Minibinder replacements against a PTS system IIA subunit

The target is the PTS system IIA subunit from Bacillota.

Target sequence: MTDRSKMSLEEISFQIILYAGNARSFSMEGIALAREKKFEEARKKIEDAESAFVEAHHFQTELLQTEANGEPITPSVLLVHAQDHLMTSMTVKELAAEIIFLHESK

Starting binder: SPEAEARQKERTRIIEMKQKLFNAIRDPDADPRDAIAEGERIARRILRLRGRTDDPDVIELRIGLDMLRKRL

Co-folded model of the target and the binder:
């Protein structure tokens, strides 16, 4: 039985989606700032993106611990969507850092 | 610059709304109607300004809205 203090699979999935989405948004803002030649602000946005991604990964780790403790997890469309957000946000974050570096170099 | 400040304010508002939706989802004793109405307004604004039904922010807001609407 789910109690009030423990997050449901739906709630954990939504948290992954939110934090991964934040990381993607910060990454895209970093690129926009680099296009405006605001490189220090761009790098700070990548730091924000990294922090948001760490939060998303934390919730992913909760799912892995639930399975490791013997509680089966039945995949849902929402959970699959959360995994897509996690992986795509990581890729966008890493590429955004490279794009910012490229803009700063000649 | 004014444009950078406007972009930052809009992203902050979206992030805050997403968190408000999550907080409302986690609080079964709270009336979710204000959070739903605010989330719907923000999603409609994004759709109007960006013109994409597959906008990632809109999709994420709608996920939270759908989760709250189940309680009504």
């Amino acid at each position: 039985m789910t109690d009030r203090s423990k997050m449901s699979l739906e709630e954990i999935s939504f948290q992954i989606i939110l934090y991964a989405g934040n990381a993607r948004s910060f990454s895209m803002e970093g690129i926009a700032l680099a296009r405006e030649k605001k490189f220090e602000e761009a790098r700070k946005k990548i730091e924000d993106a990294e922090s948001a991604f760490v939060e998303a990964h934390h919730f992913q780790t909760e799912l892995l611990q639930t399975e490791a403790n013997g509680e089966p997890i039945t995949p849902s469309v929402l959970l699959v969507h959360a995994q897509d957000h996690l992986m795509t946000s990581m890729t966008v974050k890493e590429l955004a850092a490279e794009i910012i570096f490229l803009h700063e170099s000649k | 610059s004014p444009e950078a400040e406007a972009r930052q304010k809009e992203r902050t508002r979206i992030i805050e709304m997403k968190q408000k939706l999550f907080n409302a989802i986690r609080d079964p004793d709270a009336d979710p109607r204000d959070a739903i109405a605010e989330g719907e307004r923000i999603a409609r604004r994004i759709l109007r300004l960006r013109g994409r039904t597959d906008d990632p922010d809109v999709i994420e807001l709608r996920i939270g809205l759908d989760m709250l609407r189940k309680r009504l």

All structures and changes in binding described here come from computation, not from experiment.

1. With asparagine in place of the binder's Arg11, predicted binding is greatly improved. On helix 1, arginine lies against target Ser25 and forms a salt bridge with Glu29. Asparagine touches both, hydrogen-bonding to Glu29 and the Ser25 backbone, so a short polar group seems to fit better. This candidate becomes the template, the design on which further replacements are made.

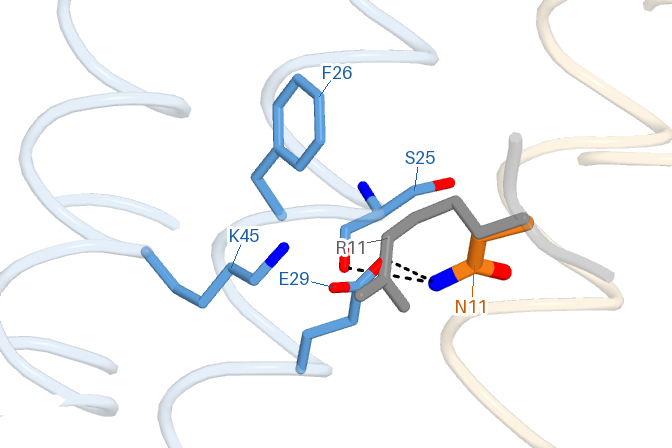
Asparagine (orange) in place of Arg11 (gray), with target Ser25, Phe26, Glu29 and Lys45 (blue). Throughout, dashed lines are the polar contacts of just the one model drawn; only those that persist from model to model count as bonds in the text.

2. Methionine in place of Gln8 is predicted to be neutral. Glutamine rests on target Glu29, and methionine also reaches Leu33. The added hydrophobic contact is not enough to change the template.

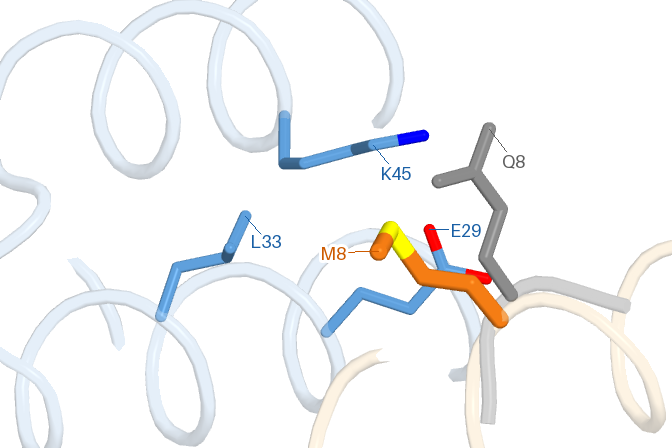
Methionine in place of Gln8, with target Glu29, Leu33 and Lys45.

3. Tyrosine in place of Arg7 and glycine in place of Gln19 reduce predicted binding. Tyrosine keeps the contact with target Glu29 and removes a positive charge near Arg35, while glycine gives up a faint touch on Leu18 and Tyr19. The binder's Asn11 and Lys18 lose their hydrogen bonds to the target backbone. Glycine may loosen helix 1, but neither replacement is tested alone.

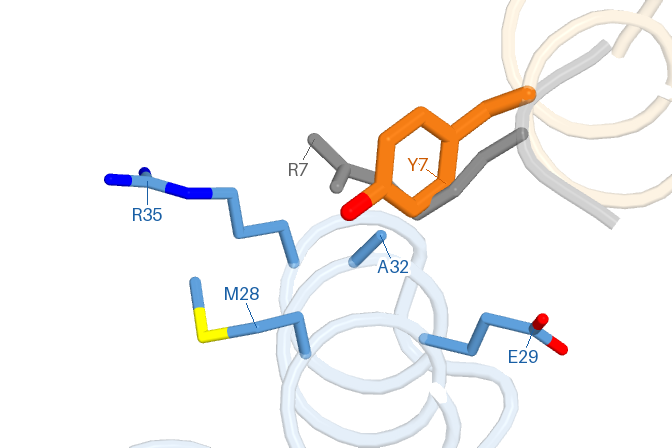
Tyrosine in place of Arg7, with target Met28, Glu29, Ala32 and Arg35.

4. For asparagine in place of Gln8 and lysine in place of Gln19, predicted binding is reduced. The shorter asparagine only grazes target Glu29 and Lys45, and the new lysine makes no lasting contact. The binder's Lys18 also loses its bond to the backbone of target Leu18.

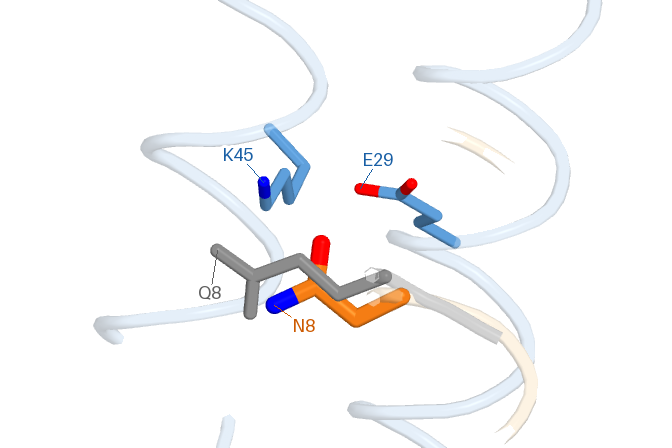
Asparagine in place of Gln8, with target Glu29 and Lys45.

5. Leucine in place of Lys18, with phenylalanine in place of Arg26, is predicted to be strongly deleterious. In the template, Lys18 hydrogen-bonds to target Asn22 and the Leu18 backbone, and Arg26 forms a salt bridge with Glu11. Neither new side chain can make such bonds, a plausible cause, although the candidate has no reliable bound model.

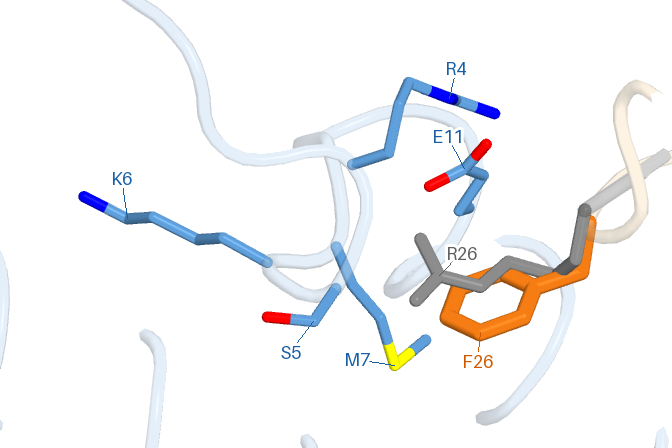
Phenylalanine in place of Arg26, overlaid on the template's pose, with target Arg4, Ser5, Lys6, Met7 and Glu11.

6. With leucine in place of both Phe22 and Met67, predicted binding is reduced. The ring at 22 covers target Met7, Glu11, Phe14 and Gln15, whereas leucine loses Met7 and Glu11 and picks up Leu18. On helix 3, leucine at 67 keeps target Glu10 and Phe14 but also loses Glu11. This patch may need the broader or longer side chains.

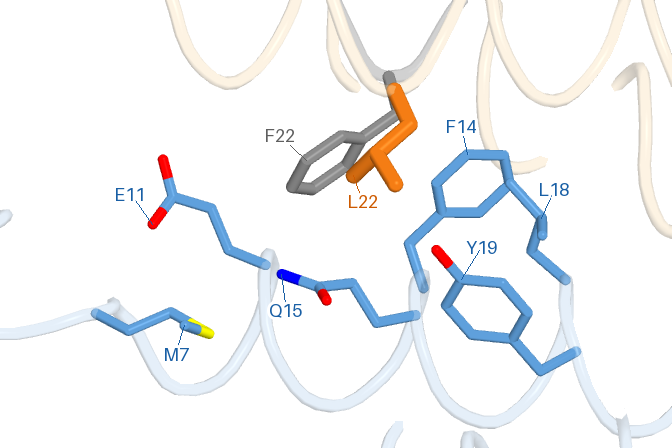
Leucine in place of Phe22, with target Met7, Glu11, Phe14, Gln15, Leu18 and Tyr19.

7. Leucine in place of Phe22 and arginine in place of Glu60 sharply reduce predicted binding. The model cannot place this candidate with confidence. In the template, Glu60 on helix 3 lies against target Ile17, hydrogen-bonds to His85 and pairs with Arg24. Arginine would turn that attraction into repulsion, probably compounding the loss of the ring.

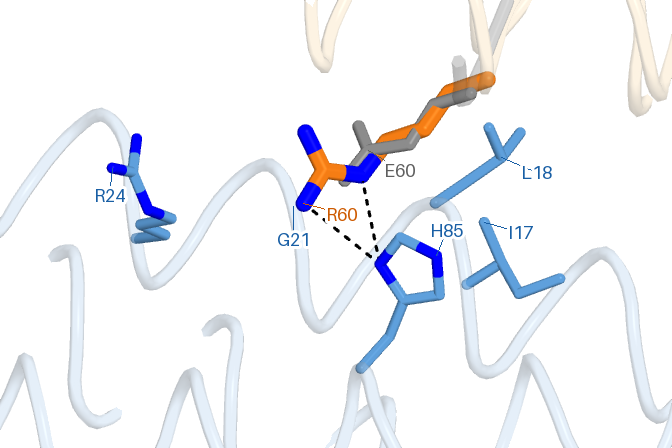
Arginine in place of Glu60, with target Ile17, Leu18, Gly21, Arg24 and His85.

8. Asparagine in place of Arg7, with lysine in place of Glu60, is predicted to be highly deleterious. Again no dependable complex emerges. Arg7's contact with target Glu29 may matter, but the feature shared with the previous candidate is a positive charge at 60, facing target Arg24.

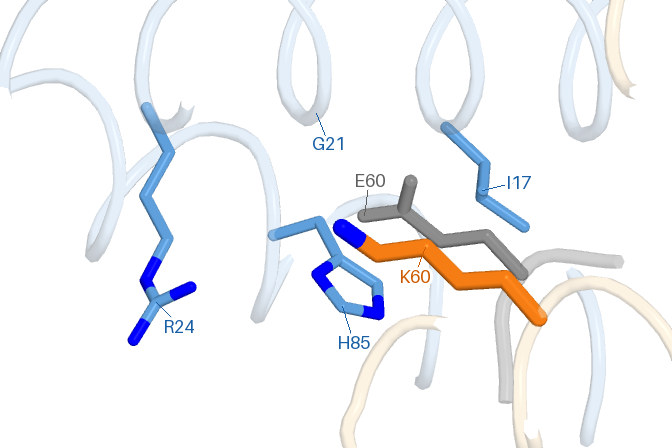
Lysine in place of Glu60, with target Ile17, Gly21, Arg24 and His85.

9. For phenylalanine in place of Leu21 and leucine in place of Gly64, predicted binding is greatly reduced. Both original residues only brush target Phe14, and the candidate's binding position is uncertain. The added bulk may crowd the space around that ring.

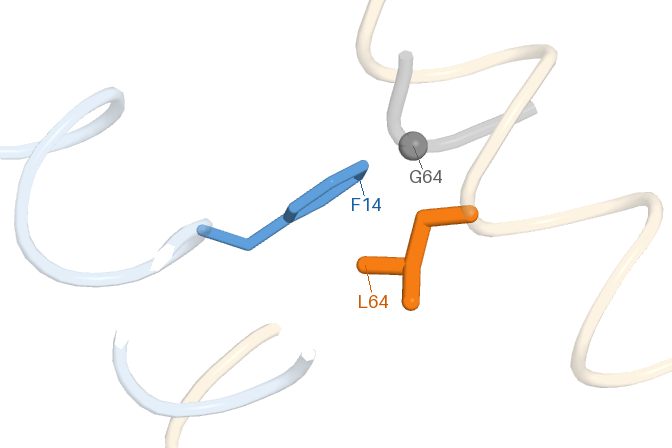
Leucine in place of Gly64, with target Phe14.

10. Valine in place of Ile15 is predicted to be deleterious. Isoleucine spans target Asn22 and Phe26, but valine, a carbon shorter, reaches only Asn22. The binder's neighbouring Asn11 and Lys18 lose their bonds to the target backbone, suggesting that Ile15 helps seat helix 1.

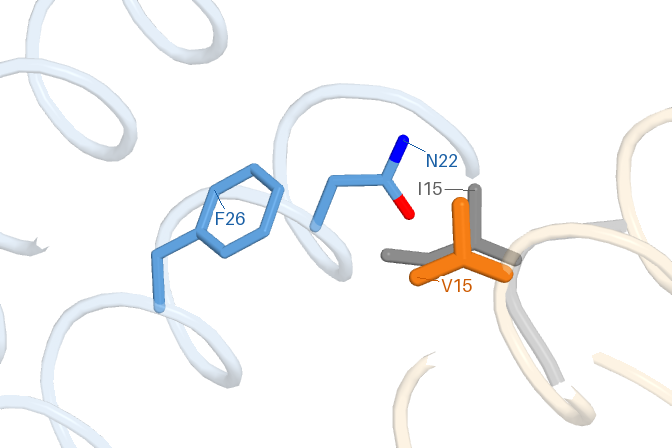
Valine in place of Ile15, with target Asn22 and Phe26.

11. Leucine in place of Gly64, on its own, greatly reduces predicted binding. No trustworthy pose is found, so this replacement could by itself account for candidate 9. Glycine probably leaves room that target Phe14 or the binder's own helices need.

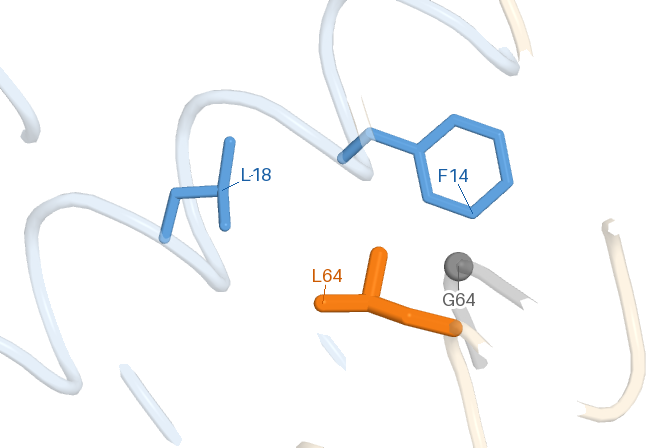
Leucine in place of Gly64, with target Phe14 and Leu18.

12. With valine in place of Ile15 and glutamate in place of Arg26, predicted binding is severely reduced. Valine again misses target Phe26. Glutamate gives up the salt bridge with target Glu11, the packing on Met7 and the bond to the Ser5 backbone. The loss exceeds that of valine alone, which points to a cost for negative charge near Glu11.

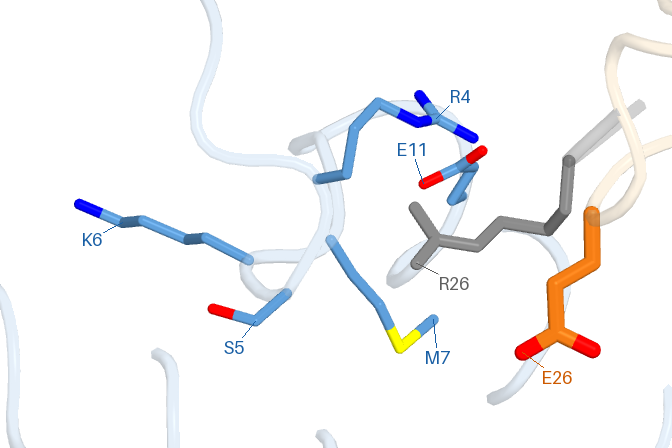
Glutamate in place of Arg26, with target Arg4, Ser5, Lys6, Met7 and Glu11.

13. Arginine in place of Asn11, with leucine in place of Ala35, is predicted to be strongly deleterious. Position 35, on helix 2, stays clear of the target. Arginine regains its salt bridge with target Glu29, but the bond to the Ser25 backbone disappears, as do the hydrogen bonds from the binder's Lys18. This agrees with candidate 1, though leucine may contribute.

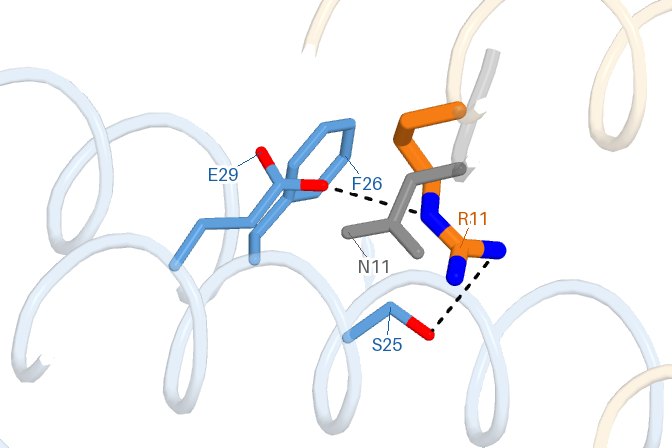
Arginine in place of Asn11, with target Ser25, Phe26 and Glu29.

14. Leucine in place of Glu3 and glutamate in place of Lys18 greatly reduce predicted binding. The candidate cannot be placed reliably. Leucine removes a like charge near target Glu36, which should be harmless. The likelier cause is glutamate, which cannot donate lysine's hydrogen bonds to target Asn22 and the Leu18 backbone.

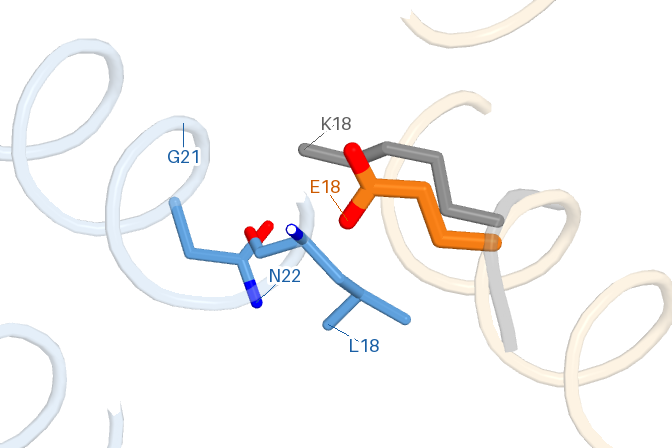
Glutamate in place of Lys18, overlaid on the template's pose, with target Leu18, Gly21 and Asn22.

15. With leucine in place of Ile15, predicted binding is reduced. Leucine still touches target Asn22 and Phe26, yet the binder's Lys18 loses its hydrogen bonds to target Leu18 and Asn22. Taken with valine, this suggests that isoleucine's shape matters as well as its length.

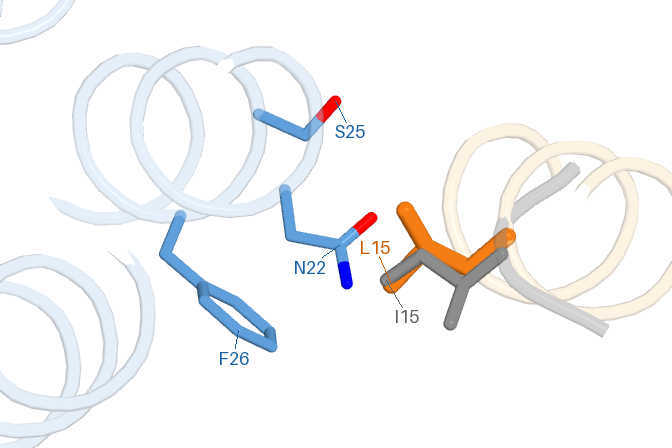
Leucine in place of Ile15, with target Asn22, Ser25 and Phe26.

16. Leucine in place of Ala4, with methionine in place of Gln8, is predicted to be beneficial. Alanine touches only target Leu33, while leucine also covers Ala32 and Glu36, and methionine lies across Glu29 and Leu33. Since methionine alone is neutral, the gain probably comes from leucine or from the pair enclosing Leu33. Both replacements enter the template.

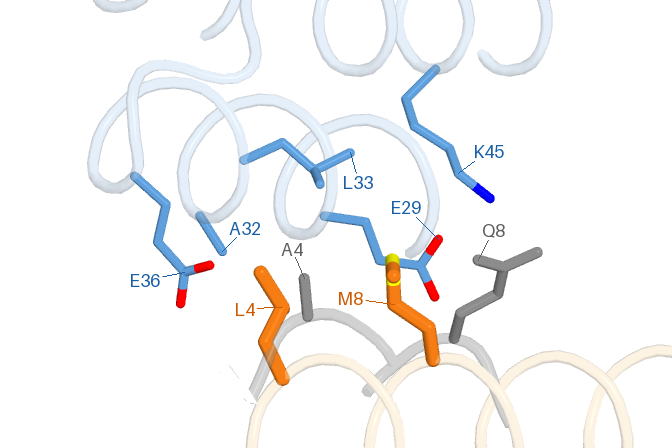
Leucine in place of Ala4 and methionine in place of Gln8, with target Glu29, Ala32, Leu33, Glu36 and Lys45.

17. For valine in place of Ile46 and serine in place of Ile59, predicted binding is improved. Position 46, on helix 2, makes no lasting target contact, and position 59, on helix 3, only skims target His81 before and after. The contacts do not explain the gain. Both replacements are carried forward.

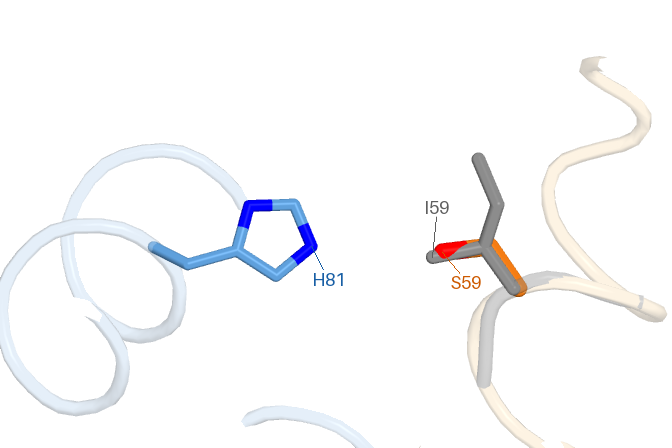
Serine in place of Ile59, with target His81.

18. Histidine in place of Arg26 leaves predicted binding unchanged. It trades the salt bridge with target Glu11 for a hydrogen bond and rests against Ser5, so a polar partner for Glu11 appears sufficient. The template keeps arginine.

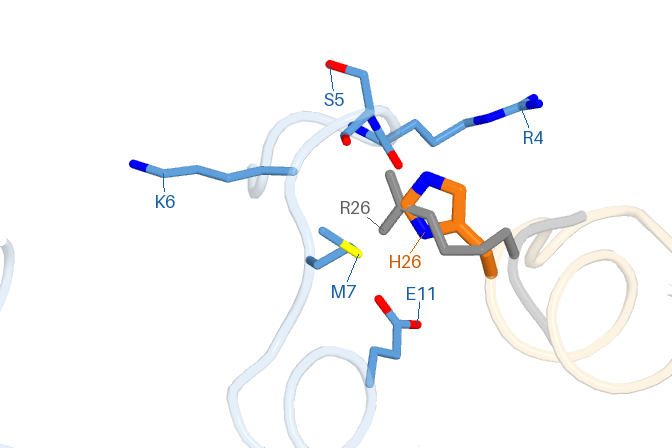
Histidine in place of Arg26, with target Arg4, Ser5, Lys6, Met7 and Glu11.

The best design overall is candidate 17, carrying Leu4, Met8, Asn11, Val46 and Ser59. Its interface is modelled with confidence, and its predicted binding is greatly improved over the start.

Final binder: SPELEARMKENTRIIEMKQKLFNAIRDPDADPRDAIAEGERIARRVLRLRGRTDDPDVSELRIGLDMLRKRL

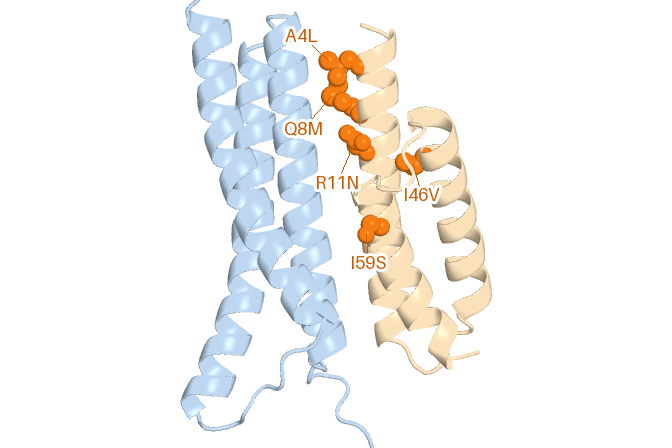
The final complex, with the target pale blue, the binder pale orange and side chains that differ from the start as orange spheres.

Along binder helix 1, the predictions favor hydrophobic Leu4 and Met8 around target Leu33, a short polar Asn11 at target Ser25 and Glu29, and Ile15 against target Phe26. They also favor a hydrogen-bond donor at 18 for target Asn22 and the Leu18 backbone, an aromatic ring at 22 over target Met7 and Phe14, and arginine or histidine at 26 for target Glu11. On helix 3, they favor an acid at 60 for target Arg24 and His85, with Gly64 and Met67 beside target Phe14.

The predictions disfavor arginine at 11, valine or leucine at 15, and bulk at 64. Charge reversals at 18, 26 and 60 and leucine at 22 also look unfavorable, although these are tested only alongside other replacements.